# Recognizing a strand edge and a hydrophobic face on a Myxococcia protein

An exposed β-strand edge offers backbone groups that need hydrogen-bond partners, while the nonpolar side chains beside it need a cover of matching shape. Both demands met at one site on an organic solvent tolerance-like N-terminal domain-containing protein from Myxococcia, with charged residues around its rim.

Target sequence: MRACWAMFAGVWALASTAASTAQEKKLPKQPVEIRAERLRVEQKERRAVFEEAVEARQGTLTVRCRRLEVSYAGEKDRRARAGEILLMQFSGEVEIEQGERRGHCQQASYDRPAGILVCTGDPWVTEGPNRIAGERIEYLLEAGEVRVQRPRAVIRVEDTAPSHPEGKRP

Starting binder, an 80-residue minibinder: PEILDDIEDIFVVIEIVIQALKKLKNKNKKKERNIENTPFEASLYEDGGNYRARLRIDGDTFIVVENDDGEFEVEDLPDD

The predicted pose of the binder on its target:
Amino acid sequence: MRACWAMFAGVWALASTAASTAQEKKLPKQPVEIRAERLRVEQKERRAVFEEAVEARQGTLTVRCRRLEVSYAGEKDRRARAGEILLMQFSGEVEIEQGERRGHCQQASYDRPAGILVCTGDPWVTEGPNRIAGERIEYLLEAGEVRVQRPRAVIRVEDTAPSHPEGKRP
Amino acid sequence: PEILDDIEDIFVVIEIVIQALKKLKNKNKKKERNIENTPFEASLYEDGGNYRARLRIDGDTFIVVENDDGEFEVEDLPDD
Repeated sequence: MRACWAMFAGVWALASTAASTAQEKKLPKQPVEIRAERLRVEQKERRAVFEEAVEARQGTLTVRCRRLEVSYAGEKDRRARAGEILLMQFSGEVEIEQGERRGHCQQASYDRPAGILVCTGDPWVTEGPNRIAGERIEYLLEAGEVRVQRPRAVIRVEDTAPSHPEGKRP
Repeated sequence: PEILDDIEDIFVVIEIVIQALKKLKNKNKKKERNIENTPFEASLYEDGGNYRARLRIDGDTFIVVENDDGEFEVEDLPDD
């Protein structure tokens, strides 16, 4: 009556744990590309620097800037796994495009543990004919929430059909 | 939102590239090849349920493969 134990308990426990980890990984469904004119790793500072014509793409998402600094965890960092990205700092005319969404700012920072992306330096976001600008735009990525400080919203007047008539619908 | 997933995928690529470059620096001390501050391109794709990335550094191609432990190993391709 003990043949079921080995088949029953040991395998399932290990498999369940592995499956849990895979769910958080979220493998990309489409190729991801990144390039820059220069890249270096400053290991003592635990920082990588991408410089000039920095561009990242996935599907319809494109991110561009002139400089990207990435801070990552060391072996003794208790907040994260060694090598895990902690902070990303974009500068030099940061542009984000995805479908009808476009964003721009002079500096952006992403605090990965907090899940907060902050754009400053004349930030603005558009989606179709609608535009929002301010002094600072925060994106709370987990919640999908956008916060704008000192907003200067500019909404296009819709005297006619939407800005994308029927012929523009893909 | 879908933009969160796309952004996180880009961060995964950046993490992989950083790990790969650190390993290449350690190996290339003997080769005296400059792999930093030169044109760089990487693409990340899935192969058999694991990540695989292709890096081009100053015209040289390197393959990065995710092993069973979730660590990334760099396969150095011969120059053509």

The binder's first two strands paired with the target's backbone between V32 and V41, and its first helix lay across the target's I34, F50, V70, I85 and M88. Each trial mutated the working design, the best binder found up to that point. All structures and outcomes here were computed predictions of the interface, not measurements.

## The middle of the helix

In trial 1, E15R in the binder left predicted binding about steady. The glutamate had formed salt bridges with the target's R81 and R112, whereas arginine only grazed G83, E84 and I85. Those ion pairs apparently added little net benefit, as often happens where water competes. The working design kept E15.

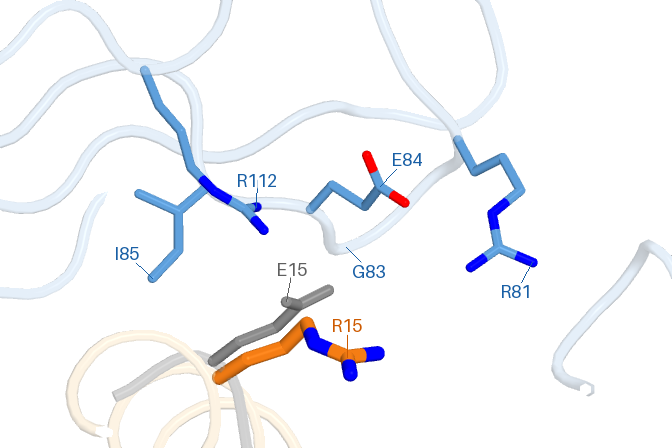
E15R near the target's R81, G83, E84, I85 and R112, with the old side chain gray, the new one orange and target residues blue. Each close-up shows one of several predicted models, with close polar atoms joined by dashes; the text goes by what most predictions agree on, which may be fewer bonds.

Relative to the working design, F11I made the predicted interaction stronger in trial 2. Phenylalanine had rested on the target's M88 and Y110; isoleucine kept both and added I85 and R112. The binder's E15 also gained a hydrogen bond to the backbone of target I85, suggesting that the smaller, branched side chain let the helix settle more snugly. F11I was carried forward.

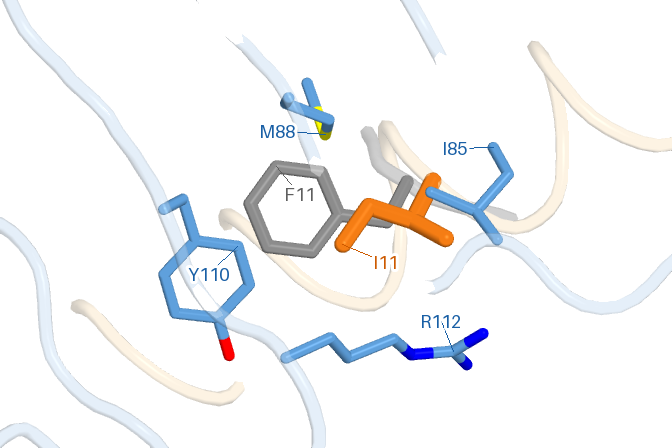
F11I among the target's I85, M88, Y110 and R112.

## The helix tip and the paired strands

Trial 3 combined P1R and A42M, and predicted binding diminished. The binder's proline had brushed the target's L141, E142 and G144, while arginine found no lasting partner. Methionine kept alanine's backbone hydrogen bonding with target I34 without adding packing. These small changes did not explain the decline, and the pair was discarded.

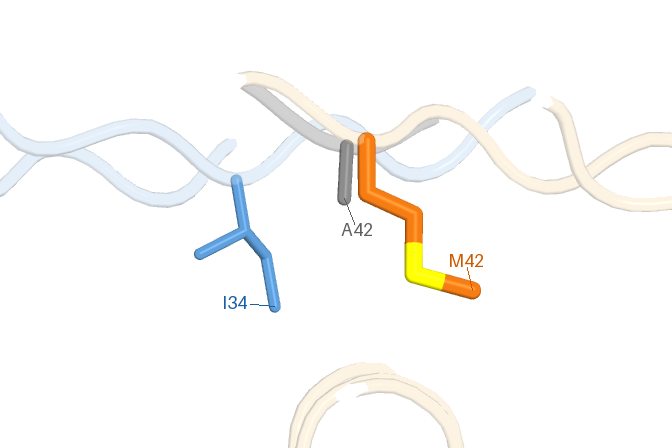
A42M beside the target's I34.

The predicted verdict on L4A, in trial 4, was little change. The binder's leucine had touched the target's L141 and E142, and alanine still reached L141, so bulk here seemed dispensable. The working design retained L4.

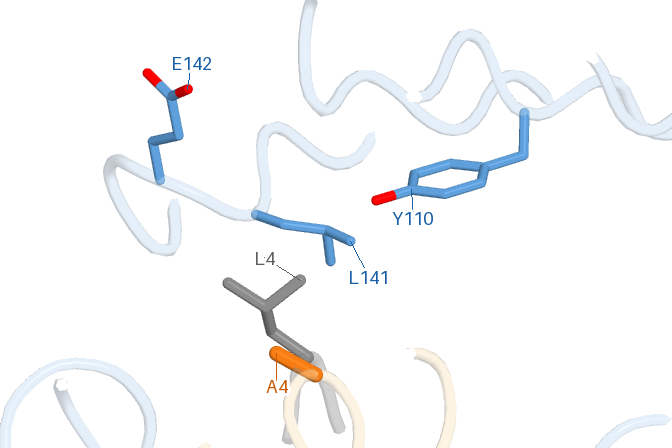
L4A with the target's Y110, L141 and E142.

In trial 5, F40V strengthened the modelled interaction. Valine preserved the backbone pairing with the target's A36 and the packing on L39 and F50, and it also packed against A36 itself. On the binder's helix, V17 now reached target F50. Valine favors β-strands, and its compactness may have let strand and helix close together around the target. The mutation was kept.

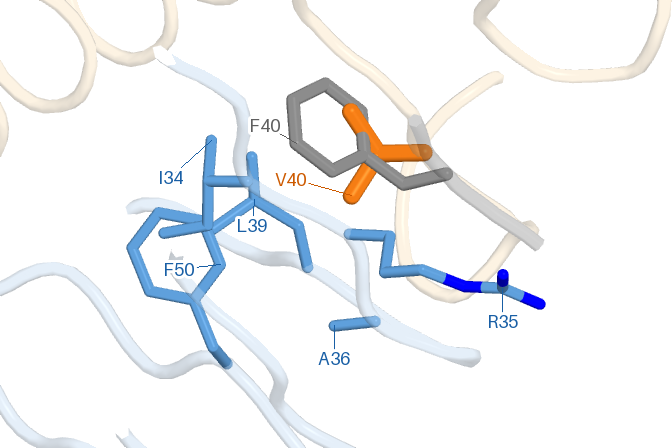
F40V with the target's I34, R35, A36, L39 and F50.

Trial 6 introduced E36I, E41D and E46R, and predicted binding fell sharply. The binder's E36 had lain against target R40 and hydrogen-bonded to the backbone of V41, a bond that an isoleucine side chain cannot make. The shorter aspartate at 41 scarcely reached target R35, while position 46 stayed on L27. Loosening along the strand edge was a plausible cause, though no single mutation could be blamed. None was kept.

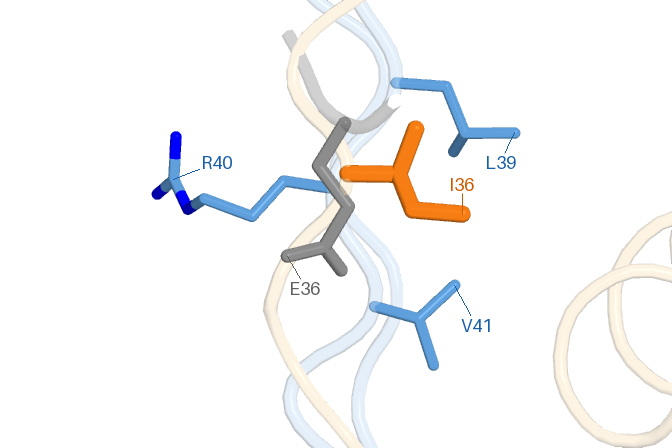
E36I opposite the target's L39, R40 and V41.

## Across the hydrophobic face

With D6L, I11W and V40N in trial 7, the binding prediction was far worse. No reliable bound arrangement emerged, so new contacts could not be read. The set removed the binder aspartate's hydrogen bond to target Q98, put a large ring where isoleucine had fitted, and placed a polar amide at a position facing target L39 and F50. Any of these might have contributed, and the working design stood.

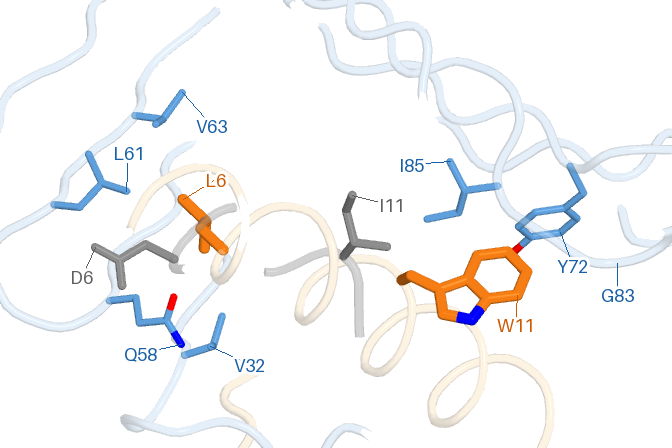
I11W and D6L, shown with the target's V32, Q58, L61, V63, Y72, G83 and I85.

Relative to the working design, Q19M with L44F gave a stronger predicted interaction in trial 8. Neither residue at binder position 19 made steady contact with the target. At 44, phenylalanine kept the backbone pairing with target V32 but shifted its packing from V32 to P28. Aromatic rings sit well against proline, making this the likelier source of the gain, although it was not tested alone. Both mutations were carried forward.

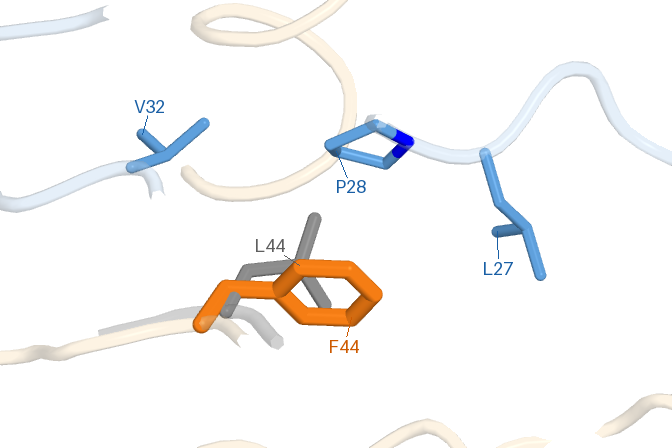
L44F beside the target's L27, P28 and V32.

Trial 9 brought D9G, I11L and A42L, and modelled binding was greatly diminished. Glycine gave up the binder aspartate's hydrogen bond to target Q58 and most of its contact with P28; it also tends to destabilize helices. Leucine at 11 touched the same residues as isoleucine, and leucine at 42 added packing on target I34. The clearest local loss was thus at position 9, but its share remained uncertain. The set was dropped.

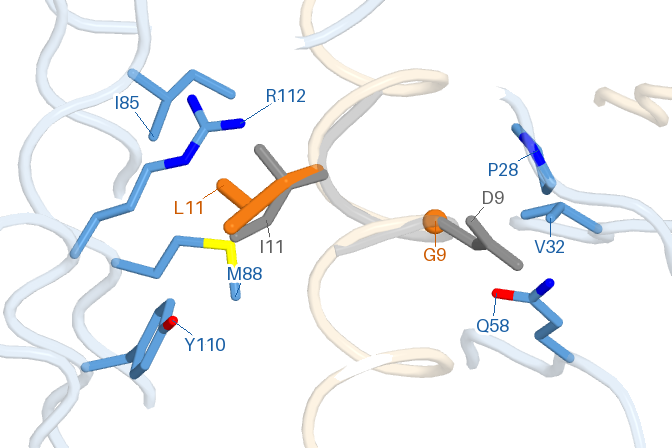
I11L and D9G with the target's P28, V32, Q58, I85, M88, Y110 and R112.

## The charged rim

For R33D in trial 10, the predicted verdict was much worse binding. The binder's loop arginine had held no steady contact, whereas aspartate lay against the target's K44 and paired through its backbone with Q43. Along the helix, the binder's I3, I7 and I18 lost contact with target Q98, L141 and V70, respectively. A shift in the overall fit may have outweighed the attractive local pairing. R33 stayed.

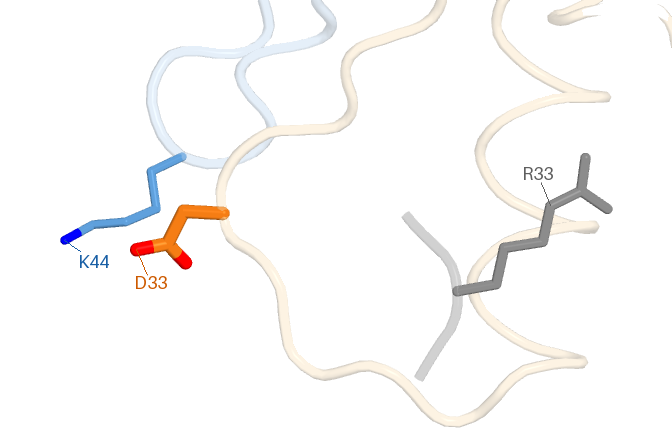
R33D near the target's K44, with the old binder laid onto the new pose.

In trial 11, E15Y made the predicted interaction far weaker. Tyrosine packed on the target's G83 and I85 but surrendered the salt bridge to R112 and the hydrogen bond to the I85 backbone. Since arginine had been tolerated here, albeit in an earlier design, lost charge alone was an unconvincing explanation. A rigid ring may have suited this rim less than a flexible polar chain. E15 was retained.

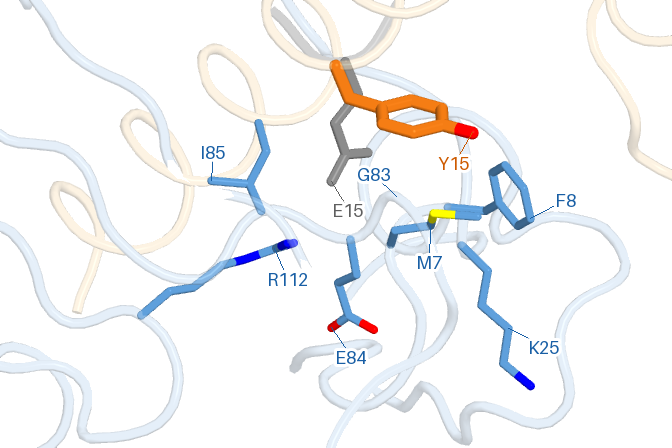
E15Y, shown with the target's M7, F8, K25, G83, E84, I85 and R112.

Trial 12 tested P39K, and predicted binding dropped steeply. The binder's proline had only skimmed target A36 and E37, while lysine formed a salt bridge with E33 and packed on R35. However, the binder's E36 lost its hold on target R40 and the V41 backbone. Proline's rigidity probably helped to position the neighboring strands, a role the new ion pair could not replace. The mutation was not adopted.

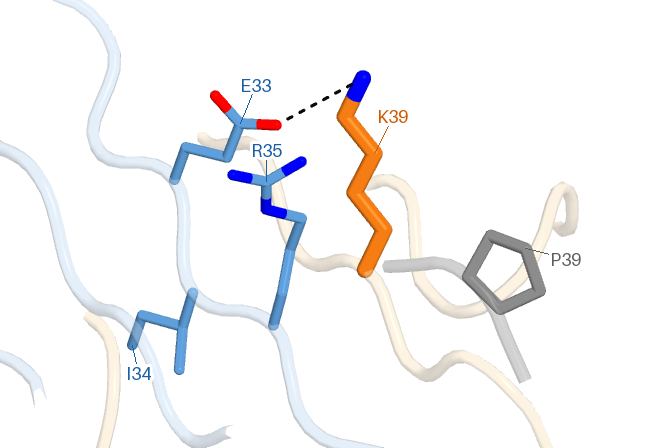
P39K with the target's E33, I34 and R35, the old binder laid onto the new pose.

## The binder's sheet and the flanks of its helix

In trial 13, Y51E in the binder worsened predicted binding. Glutamate still touched the target's L27, as tyrosine had, but a carboxylate is presumably a poorer neighbor for leucine than a ring. The working design kept Y51.

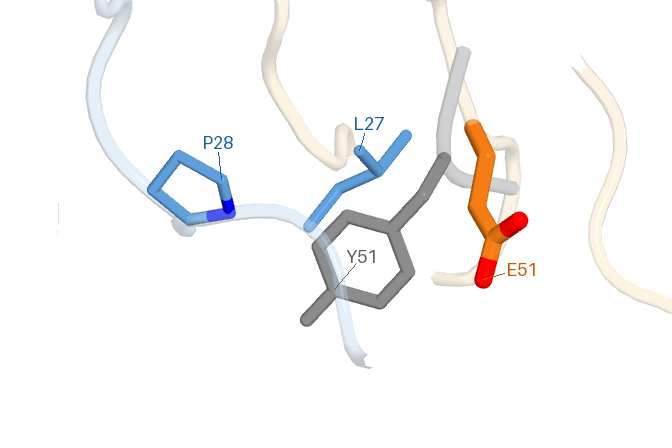
Y51E beside the target's L27 and P28.

Together, D6L, E15W and N37L made the modelled interaction much weaker in trial 14. The complex had no dependable pose from which to read contacts. Hydrophobic residues had replaced binder side chains that bonded to the target's Q98, I85 and R112 or lay along R38 and R40. The result echoed that of tyrosine at 15 without isolating a cause, and all three were discarded.

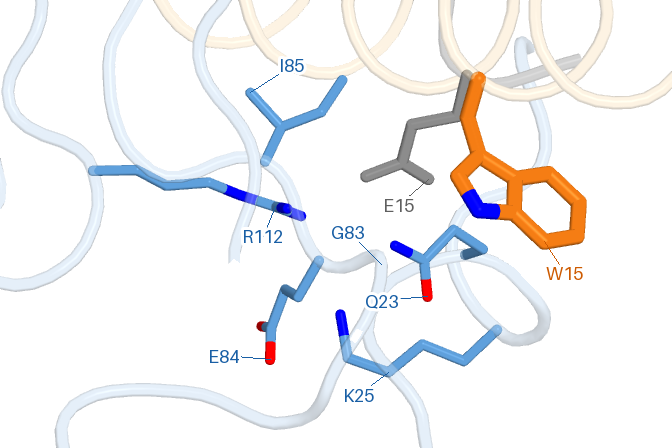
E15W, shown with the target's Q23, K25, G83, E84, I85 and R112.

Trial 15 tested Y51F, and predicted binding diminished. The ring remained on target L27, and the one contact lost, between binder I7 and target L141, was remote from it. The contacts did not explain the result, but with glutamate also disfavored, tyrosine's ring and hydroxyl may both have mattered. Y51 remained.

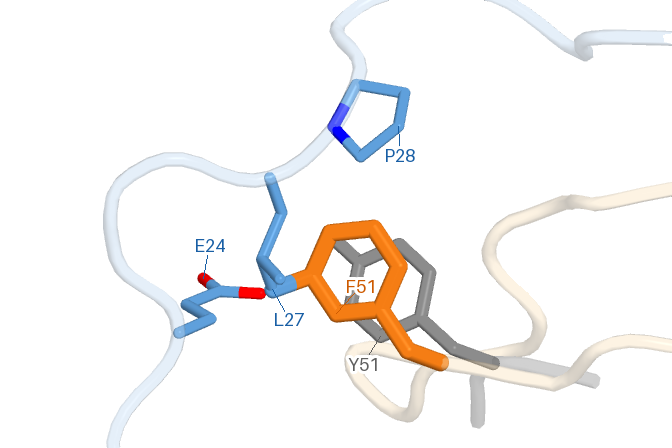
Y51F with the target's E24, L27 and P28.

For E2Q, E36Y and N37Y in trial 16, the predicted verdict was a large loss. Binder position 2 still barely reached target Q98. Tyrosine at 36 kept contact with R40 but lost the hydrogen bond to the V41 backbone, while tyrosine at 37 kept its backbone pairing with L39 and moved its packing there from R38 and R40. That hydrogen bond had also disappeared in trials 6 and 12, making it a suspect. The set was dropped.

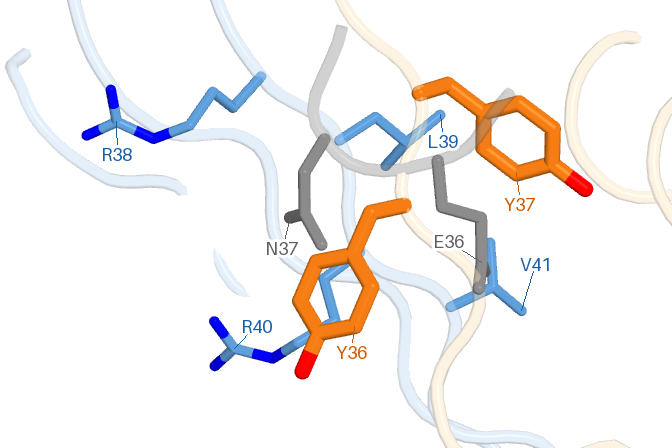
N37Y and E36Y along the target's R38, L39, R40 and V41.

Relative to the working design, D6F, N37A and S43R made the predicted interaction stronger in trial 17. The binder's aspartate had touched target L61 and hydrogen-bonded to Q98; phenylalanine instead nestled among A56, R57, Q58, L61, T62, V63 and I96, while the binder's E2 took up bonding to Q98. Alanine at 37 shed side-chain packing but retained the backbone pairing with target L39. At 43, where serine had hardly made contact, arginine formed a salt bridge with target E33. Both the filled pocket and the ion pair could have helped, and all three mutations were kept.

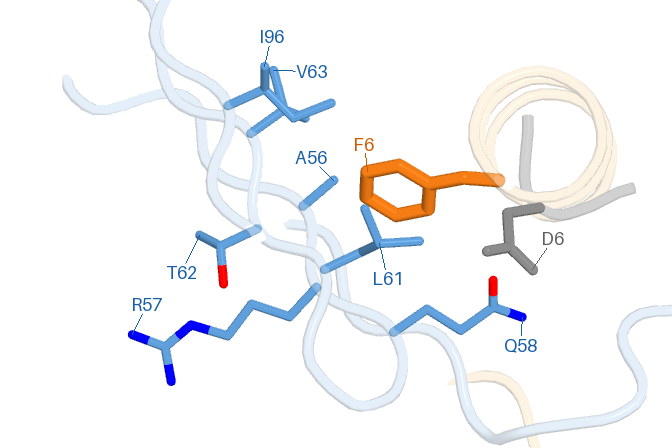
D6F among the target's A56, R57, Q58, L61, T62, V63 and I96.

## The complete interface

The best design overall came from trial 17 and carried D6F, F11I, Q19M, N37A, F40V, S43R and L44F. It was predicted to bind far better than the starting binder, with a confidently modelled interface.

Final binder: PEILDFIEDIIVVIEIVIMALKKLKNKNKKKERNIEATPVEARFYEDGGNYRARLRIDGDTFIVVENDDGEFEVEDLPDD

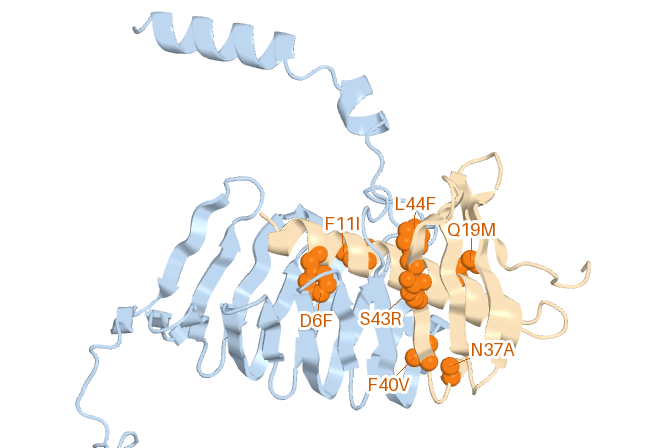
The whole final complex, with the target pale blue, the binder pale orange and the side chains that differ from the start as orange spheres.

The predictions favored a binder whose backbone at positions 35, 37, 40, 42 and 44 paired with the target's strand edge, while I10, I11, I14, I18 and L21 on its helix covered the nonpolar face. The best-supported preferences, each tested alone, were for compact β-branched side chains: isoleucine at 11 against target I85, M88 and Y110, and valine at 40 against L39 and F50. Support from combined mutations extended to phenylalanine at 6 in the pocket by target L61 and I96, phenylalanine at 44 against P28, and arginine at 43 opposite E33.

Around this core, the predictions favored keeping a flexible polar residue at binder position 15, along with R33, P39 and Y51, and less certainly D9 and E36 as hydrogen-bond partners. They disfavored aromatic rings at 15, aspartate at 33 and lysine in place of the loop proline at 39. A new contact at the rim was not enough to improve predicted binding when the helix or the paired strands lost their fit.